# Interface substitutions in a minibinder against a Clostridium DUF7479 domain-containing protein

The starting design was a 94-residue minibinder that laid a face of its β-sheet against a DUF7479 domain-containing protein from Clostridium. The target sequence may represent a single domain of that protein.

Target: MKVICEECKKDFQATNDMIKVNYLGSMKTEVTYNCPNCGQKFIVGVMSTKARKLKRAMEKLRIVIDEKLRKGYKECNEQKVVKDLGDQLLAEMNKYSRGDK

Starting design: NPRIITVVITEEDGTVVTVVLEVEDGEVDVVSAESSDGTDVDVYIERFSDTVVHVQIEDEDDNILALLQIKIDANGDPSVEPQKPDGITVEVTQ

The predicted pose of the binder on its target:
Amino acid sequence: MKVICEECKKDFQATNDMIKVNYLGSMKTEVTYNCPNCGQKFIVGVMSTKARKLKRAMEKLRIVIDEKLRKGYKECNEQKVVKDLGDQLLAEMNKYSRGDK
Amino acid sequence: NPRIITVVITEEDGTVVTVVLEVEDGEVDVVSAESSDGTDVDVYIERFSDTVVHVQIEDEDDNILALLQIKIDANGDPSVEPQKPDGITVEVTQ
């Protein structure tokens, strides 16, 4: 994904291997990356204990959903649960938003 | 052939958690995870790219004990950068 750094105004290709996860204290981690040209840190998001638990629960349910769909189910209740957990995860991560929503 | 990473975590109360990881063909797997007090230790592995893997070690109450950033070079050799809460000691042996 091509990104323009707001600090140095240069573009760069953002890749997953640029992602850092840092411990913030209080059982929270932050997901960040640095501009490869100027080094400016950008915070993608913050993961609380609740957010981590929601993410893990969603991952487990996706496995169940995939198995049921493979067995011929047209749909399953777990799809609704994943959607609800996703809404909760987004709400939890937004508590730690960095200003300009 | 496989690379072994041993992580020894000493908690503030003196509890020792030992996690053994194996890196082979760019894959990171948990060999064992044990606490000196007999409680469960949860190890979560998250892959970010072909070369970047994070390992998060938690106690049974979902408290973070250590976070490891593991980068695997072209030779398959891992480098490990640990992070941890205050009051916890982490020793990594390769």
């Amino acid at each position: 994904m091509k990104v323009i750094c707001e600090e140095c105004k240069k573009d760069f290709q953002a890749t997953n291997d640029m992602i850092k996860v840092n411990y913030l204290g209080s059982m929270k981690t932050e997901v960040t990356y640095n501009c490869p040209n100027c080094g400016q840190k950008f915070i993608v998001g913050v993961m609380s204990t609740k957010a981590r638990k929601l993410k893990r629960a969603m991952e487990k349910l996706r496995i169940v959903i995939d198995e049921k769909l493979r067995k011929g189910y047209k749909e399953c209740n777990e799809q609704k649960v994943v959607k609800d957990l996703g809404d909760q995860l987004l709400a939890e991560m937004n508590k730690y938003s960095r200003g300009d929503k | 052939n496989p690379r072994i990473i041993t992580v020894v975590i000493t908690e503030e109360d003196g509890t020792v958690v030992t996690v053994v990881l194996e890196v082979e063909d760019g894959e990171v797997d948990v060999v064992s995870a044990e606490s000196s007090d007999g409680t469960d230790v949860d190890v979560y592995i998250e892959r970010f790219s072909d070369t970047v893997v994070h390992v998060q070690i938690e106690d049974e109450d979902d408290n973070i004990l250590a976070l490891l950033q593991i980068k695997i070079d072209a030779n398959g050799d891992p480098s490990v950068e640990p992070q941890k809460p205050d009051g916890i000691t982490v020793e990594v042996t390769q």

All structures and outcomes described here were computed predictions, and none was measured in a laboratory.

Along the target's strands, binder Phe48 rested on target Ile19 and Val21, while binder Gln83 hydrogen-bonded to the backbone of target Val21 and Tyr23. Binder Ile64, in a loop, lay against target Tyr23, Met27 and Arg52. At the target's positively charged helix, binder Glu46 formed a salt bridge with target Lys55, binder Glu58 with target Arg52 and Arg56, and binder Asp62 with target Lys53.

Each design was made by substituting residues in the best binder so far, termed the parent, and was compared with it.

## The target's strands

F48L+Q83P replaced the strand 4 phenylalanine that covered target Ile19 and Val21 and the strand 7 glutamine that reached the target backbone. The design ranked far lower than the parent, and no reliable binding arrangement emerged. Leucine offers less surface than phenylalanine, while proline lacks glutamine's amide and can distort a strand, so either could have been responsible.

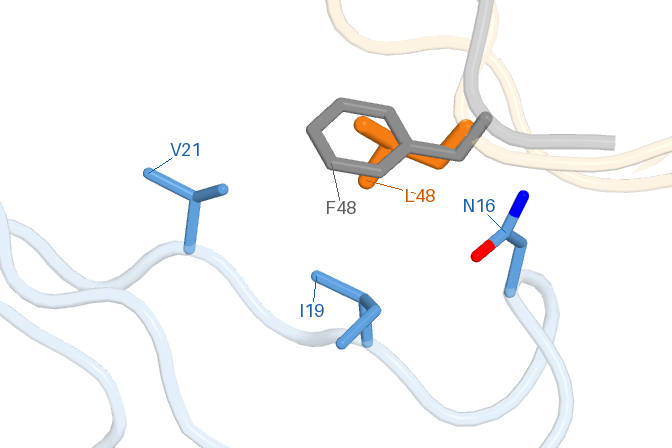
F48L overlaid on the parent's pose near target Asn16, Ile19 and Val21, with the old side chain gray, the new one orange and target residues blue. The close-ups each come from a single predicted structure, whose polar contacts are dashed; the text counts only contacts that most of the models share.

F48M+Q83L exchanged the same ring and amide for methionine and leucine. The pair was predicted to be severely damaging, and the binder could not be placed with confidence. Leucine suits a strand, but its side chain cannot hydrogen-bond to the target backbone, and flexible methionine may have been a poor substitute for a flat ring.

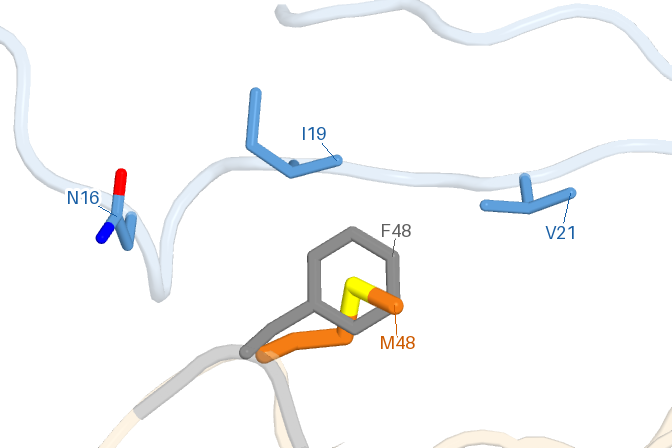
F48M overlaid on the parent's pose, beside target Asn16, Ile19 and Val21.

## The target's arginines and the adjoining nonpolar patch

Q56E+S79T changed binder Gln56 in strand 5, which only grazed target Thr29, Arg52 and Arg56, and binder Ser79 in strand 7, which had no consistent target contact. This design ranked higher and became the parent. Binder Glu56 formed salt bridges with both arginines, whereas Thr79 still had no steady partner. Elsewhere, binder Gln83 gained packing against target Asn22, and binder Leu67 lost contact with target Val21. The added charge pairing was the likelier source of the gain, although neither substitution was tested alone.

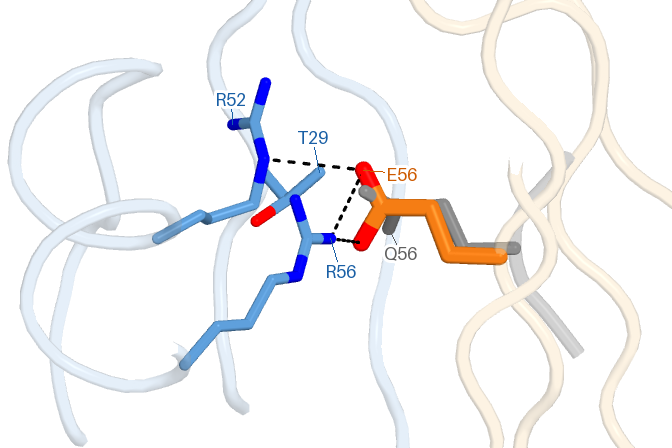
Q56E with target Thr29, Arg52 and Arg56.

I64W+L67W enlarged binder Ile64, which sat among target Tyr23, Met27 and Arg52, and binder Leu67 in strand 6, which now leaned on target Tyr23. These substitutions were expected to hurt badly. No dependable complex was obtained, possibly because the bulky tryptophans crowded a region fitted to smaller aliphatic side chains.

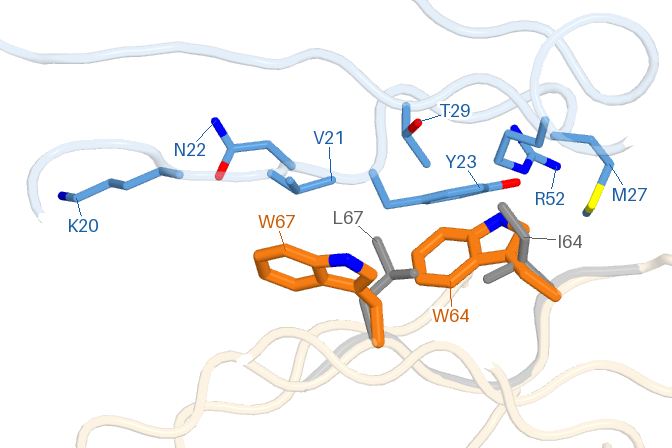
I64W+L67W superposed on the parent's pose, with target Lys20, Val21, Asn22, Tyr23, Met27, Thr29 and Arg52.

Y44V+I64L shortened the strand 4 tyrosine that lay against target Arg56 and altered the branching of the loop residue touching target Tyr23, Met27 and Arg52. It ranked far below the parent, with an uncertain binding mode. Valine probably could not reach the arginine as the ring had, and leucine may have fitted the patch differently despite matching isoleucine in size.

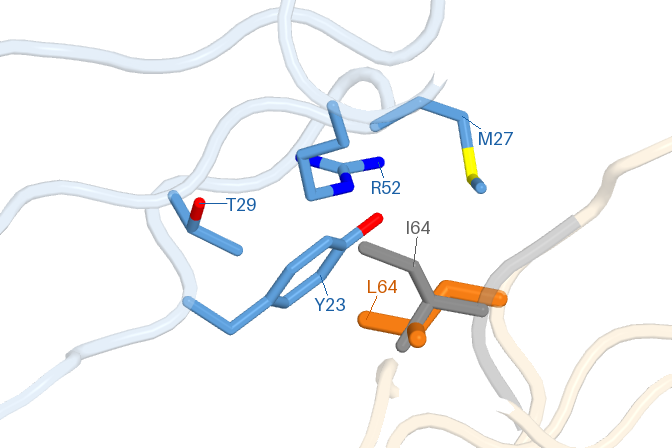
I64L among target Tyr23, Met27, Thr29 and Arg52.

E58F+L67E removed a strand 5 carboxylate paired with target Arg52 and Arg56 and introduced one where leucine had touched target Tyr23. The combination was predicted to be highly damaging. Its contacts could not be assigned reliably, but both changes appeared mismatched, setting a nonpolar ring opposite charges and a charge opposite a ring.

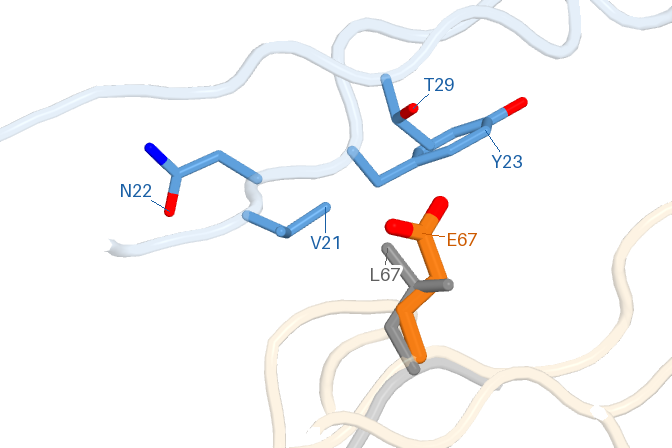
L67E laid onto the parent's pose, near target Val21, Asn22, Tyr23 and Thr29.

V52D+E56Q replaced the strand 5 valine that contacted target Asp17 and neutralized the glutamate bridging target Arg52 and Arg56. The design ranked much lower and yielded no convincing pose. Glutamine at binder position 56 had been compatible with the starting complex, so repulsion between binder Asp52 and target Asp17 plausibly added to the cost of losing the salt bridges.

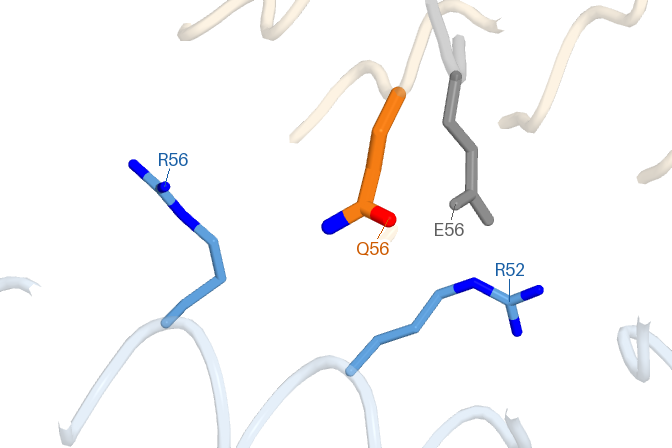
E56Q opposite target Arg52 and Arg56.

Y44E+K84E placed glutamates at binder Tyr44, the neighbor of target Arg56, and at binder Lys84, a loop residue that just brushed target Tyr23. The pair was expected to hurt substantially, and the binder's placement was unresolved. Although glutamate can pair with arginine, it may not have made up for the tyrosine's broad packing surface.

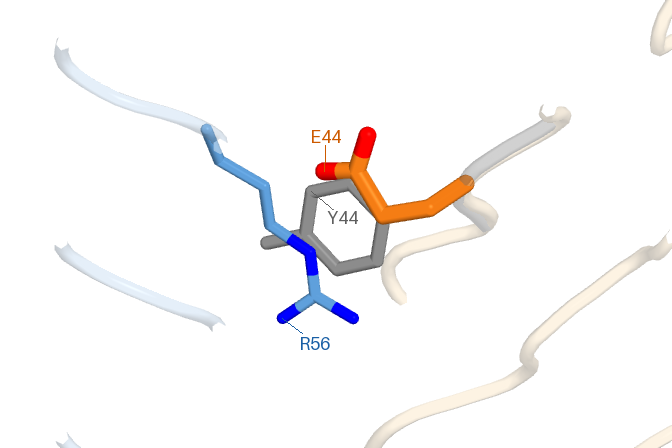
Y44E overlaid on the parent's pose, next to target Arg56.

## Binder strand 4 and the loop following strand 5

Y44E+F48M removed the rings that met target Arg56 and target Ile19 and Val21. In this parent, binder Phe48 also made a backbone hydrogen bond to target Asn16. The design ranked lower, without a trustworthy pose. Lost aromatic packing was a plausible cause, but the contacts did not explain why the decline was milder than in earlier pairs containing either substitution.

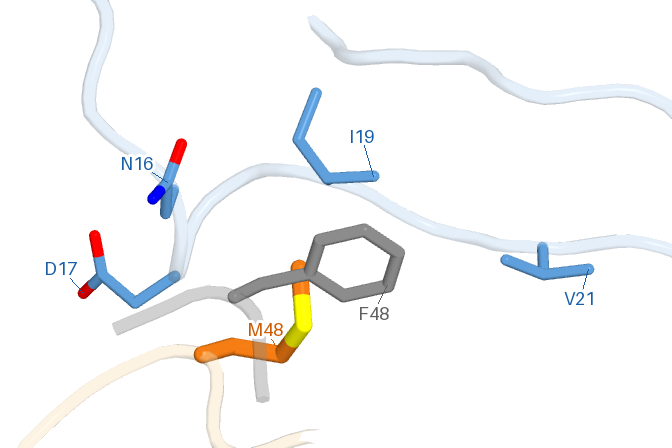
F48M with target Asn16, Asp17, Ile19 and Val21.

F48L+I64A trimmed both the side chain over target Ile19 and Val21 and the one against target Tyr23, Met27 and Arg52. This was predicted to be strongly damaging. No well-defined complex resulted, consistent with too little nonpolar surface remaining to seat the binder.

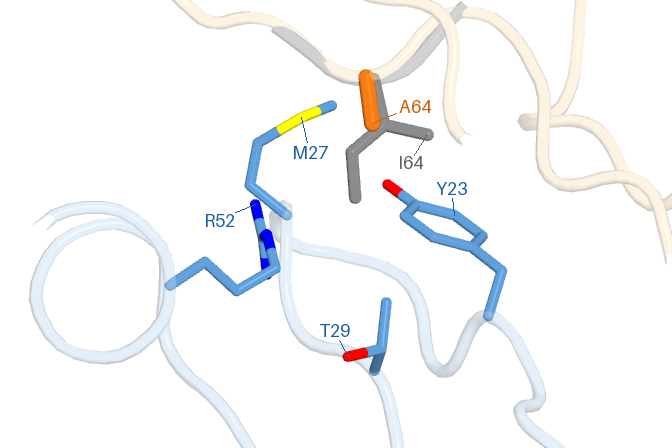
I64A superposed on the parent's pose, with target Tyr23, Met27, Thr29 and Arg52.

D62T altered only the loop aspartate that lay against target Lys53 and formed a salt bridge with it. The substitution was predicted to be advantageous and was carried forward. Threonine kept the packing but gave up the charge pair, suggesting that this salt bridge was dispensable. The contacts offered no clear reason for the improvement.

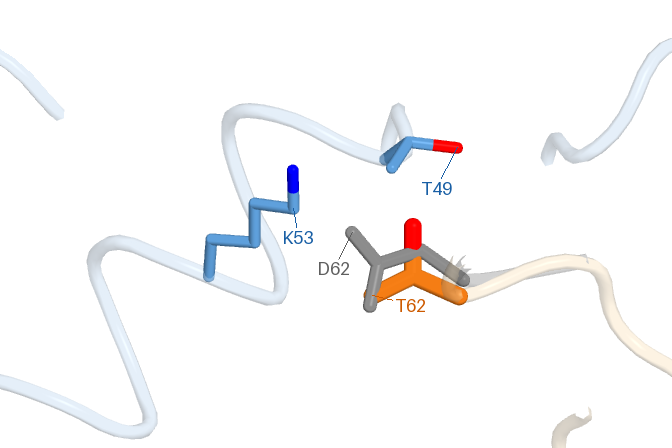
D62T beside target Thr49 and Lys53.

## Across the binder's sheet

F48M+E58Y changed the phenylalanine on target Ile19 and Val21 together with a glutamate bridging target Arg52 and Arg56. It ranked far lower than the new parent. Binder Met48 reached target Ile19 but no longer Val21, and binder Tyr58 merely rested against target Arg52. The binder also lost the contacts of Ser49 with target Asn16 and His54 with target Val21, along with the salt bridge from Glu56 to target Arg52. The disruption thus appeared to spread beyond the substituted positions.

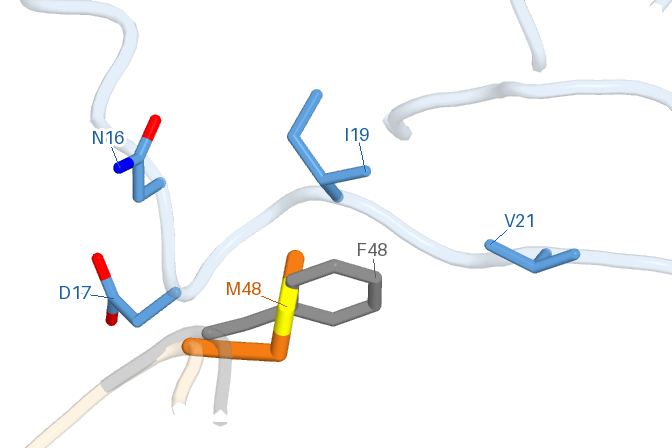
F48M near target Asn16, Asp17, Ile19 and Val21.

E56K+K84R reversed the charge of the other glutamate paired with target Arg52 and Arg56 and exchanged the lysine at the fringe of target Tyr23 for arginine. The design was expected to hurt binding greatly, and its docking was uncertain. Repulsion between binder Lys56 and the target arginines seemed a more likely cause than the conservative change at position 84.

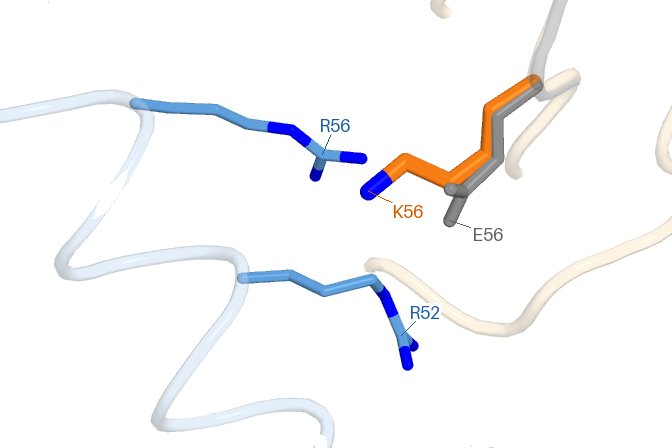
E56K laid onto the parent's pose, facing target Arg52 and Arg56.

H54N+Q69H replaced the strand 5 histidine that touched target Val21 and the strand 6 glutamine that skimmed target Ile19 and Lys20. It ranked higher and was adopted as the parent. Binder Asn54 preserved the contact with target Val21, binder His69 settled against target Lys20, and binder Leu67 gained contact with target Thr29. The new ring may have given the lysine's aliphatic stem a better surface, with the smaller asparagine making room, but their contributions were not separated.

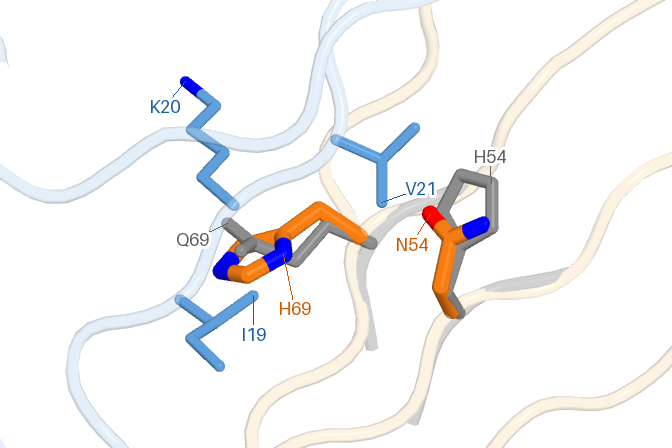
H54N+Q69H with target Ile19, Lys20 and Val21.

## The surroundings of target Lys53, Tyr23 and Arg56

R3Y+T62D changed binder Arg3 in strand 1, which had no regular target contact, and restored aspartate where threonine lay against target Lys53. The pair was expected to help, and this design became the parent. Binder Asp62 regained its salt bridge, Tyr3 made no lasting contact, and binder Glu46 came close to the like-charged target Glu59. Because the opposite change at position 62 had also ranked higher, the salt bridge alone was an unconvincing explanation. Removing a positive charge at position 3 might have favored approach to a basic surface, but the contacts left this open.

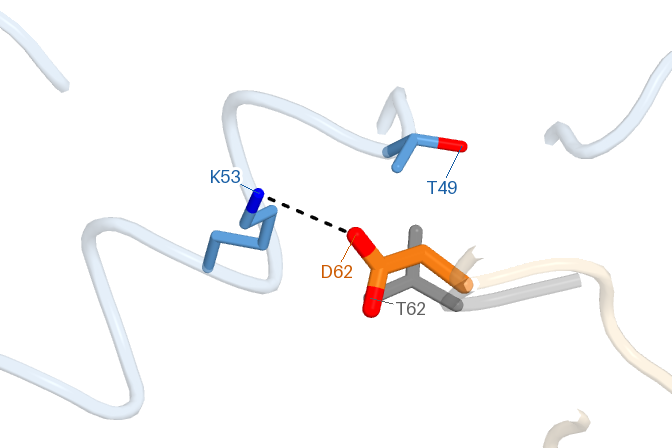
T62D beside target Thr49 and Lys53.

K84G removed the loop side chain that made glancing contact with target Tyr23. It was predicted to be tolerated, ranking about level with the parent, which was retained. Glycine remained marginally in touch with the tyrosine, while binder Asn63 gained contact with target Met27 and binder Gln83 a hydrogen bond to target Asn22. The lysine side chain therefore seemed nonessential.

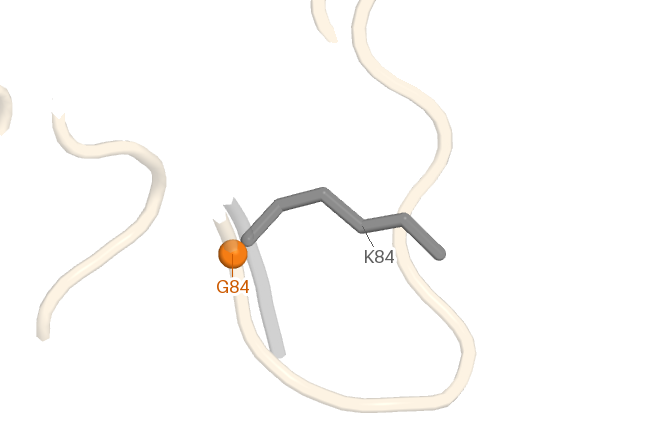
K84G, with no target residue near enough to be drawn.

Y44D+L67G replaced the tyrosine against target Arg56 and the leucine spanning target Tyr23 and Thr29. The design ranked far lower. Binder Asp44 scarcely reached the arginine, Gly67 held no steady contact, and binder Gln83 lost its packing against target Asn22. Both replacements were probably too small to maintain the interface, even though aspartate's charge complemented the arginine.

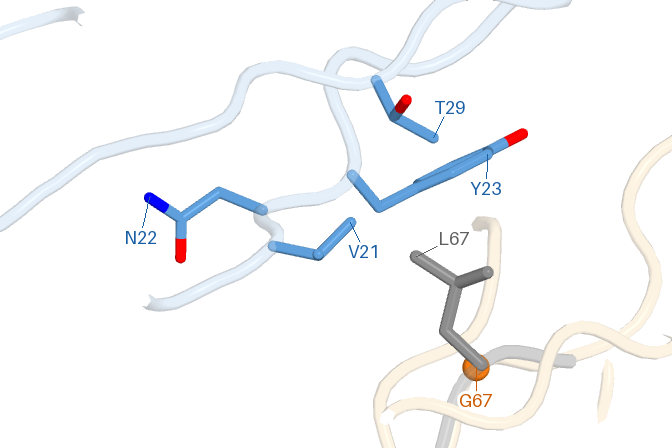
L67G with target Val21, Asn22, Tyr23 and Thr29.

## The whole interface

The best design was the one produced by R3Y+T62D. It differed from the start by R3Y+H54N+Q56E+Q69H+S79T, position 62 having returned to aspartate. It ranked far higher than the starting design, and its interface was predicted with confidence.

Final design: NPYIITVVITEEDGTVVTVVLEVEDGEVDVVSAESSDGTDVDVYIERFSDTVVNVEIEDEDDNILALLHIKIDANGDPTVEPQKPDGITVEVTQ

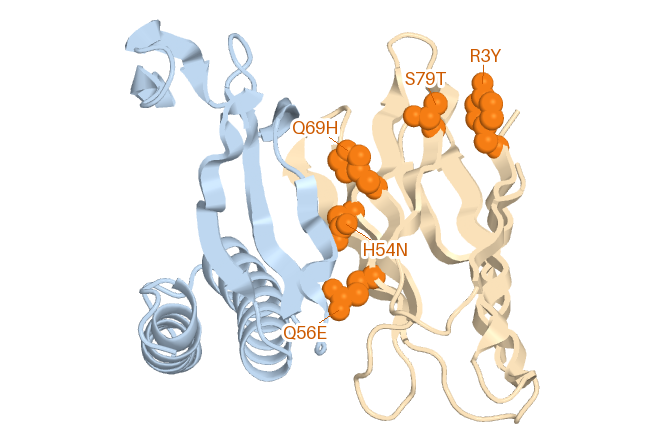
The final complex, with the target pale blue, the binder pale orange and side chains that differ from the start as orange spheres.

Opposite the target's basic helix, the predictions favored glutamates at binder positions 56 and 58 to pair with target Arg52 and Arg56, and tyrosine at position 44 to lie against the latter. Over the target's strands and nonpolar patch, they favored binder Phe48 on target Ile19 and Val21, medium-sized aliphatic residues (binder Ile64 and Leu67) around target Tyr23, and the amide of binder Gln83 for hydrogen bonding to the target backbone. Binder Asn54 and His69 were favored together beside target Val21 and Lys20. Binder position 62 accepted aspartate or threonine, and position 84 lysine or glycine.

Most of these preferences were inferred from paired substitutions. With that limit, the predictions argued against removing the binder's rings at positions 44 and 48, resizing or reshaping residues 64 and 67, giving up the amide at 83 or the negative charges at 56 and 58, and placing an acidic side chain at position 52, next to target Asp17.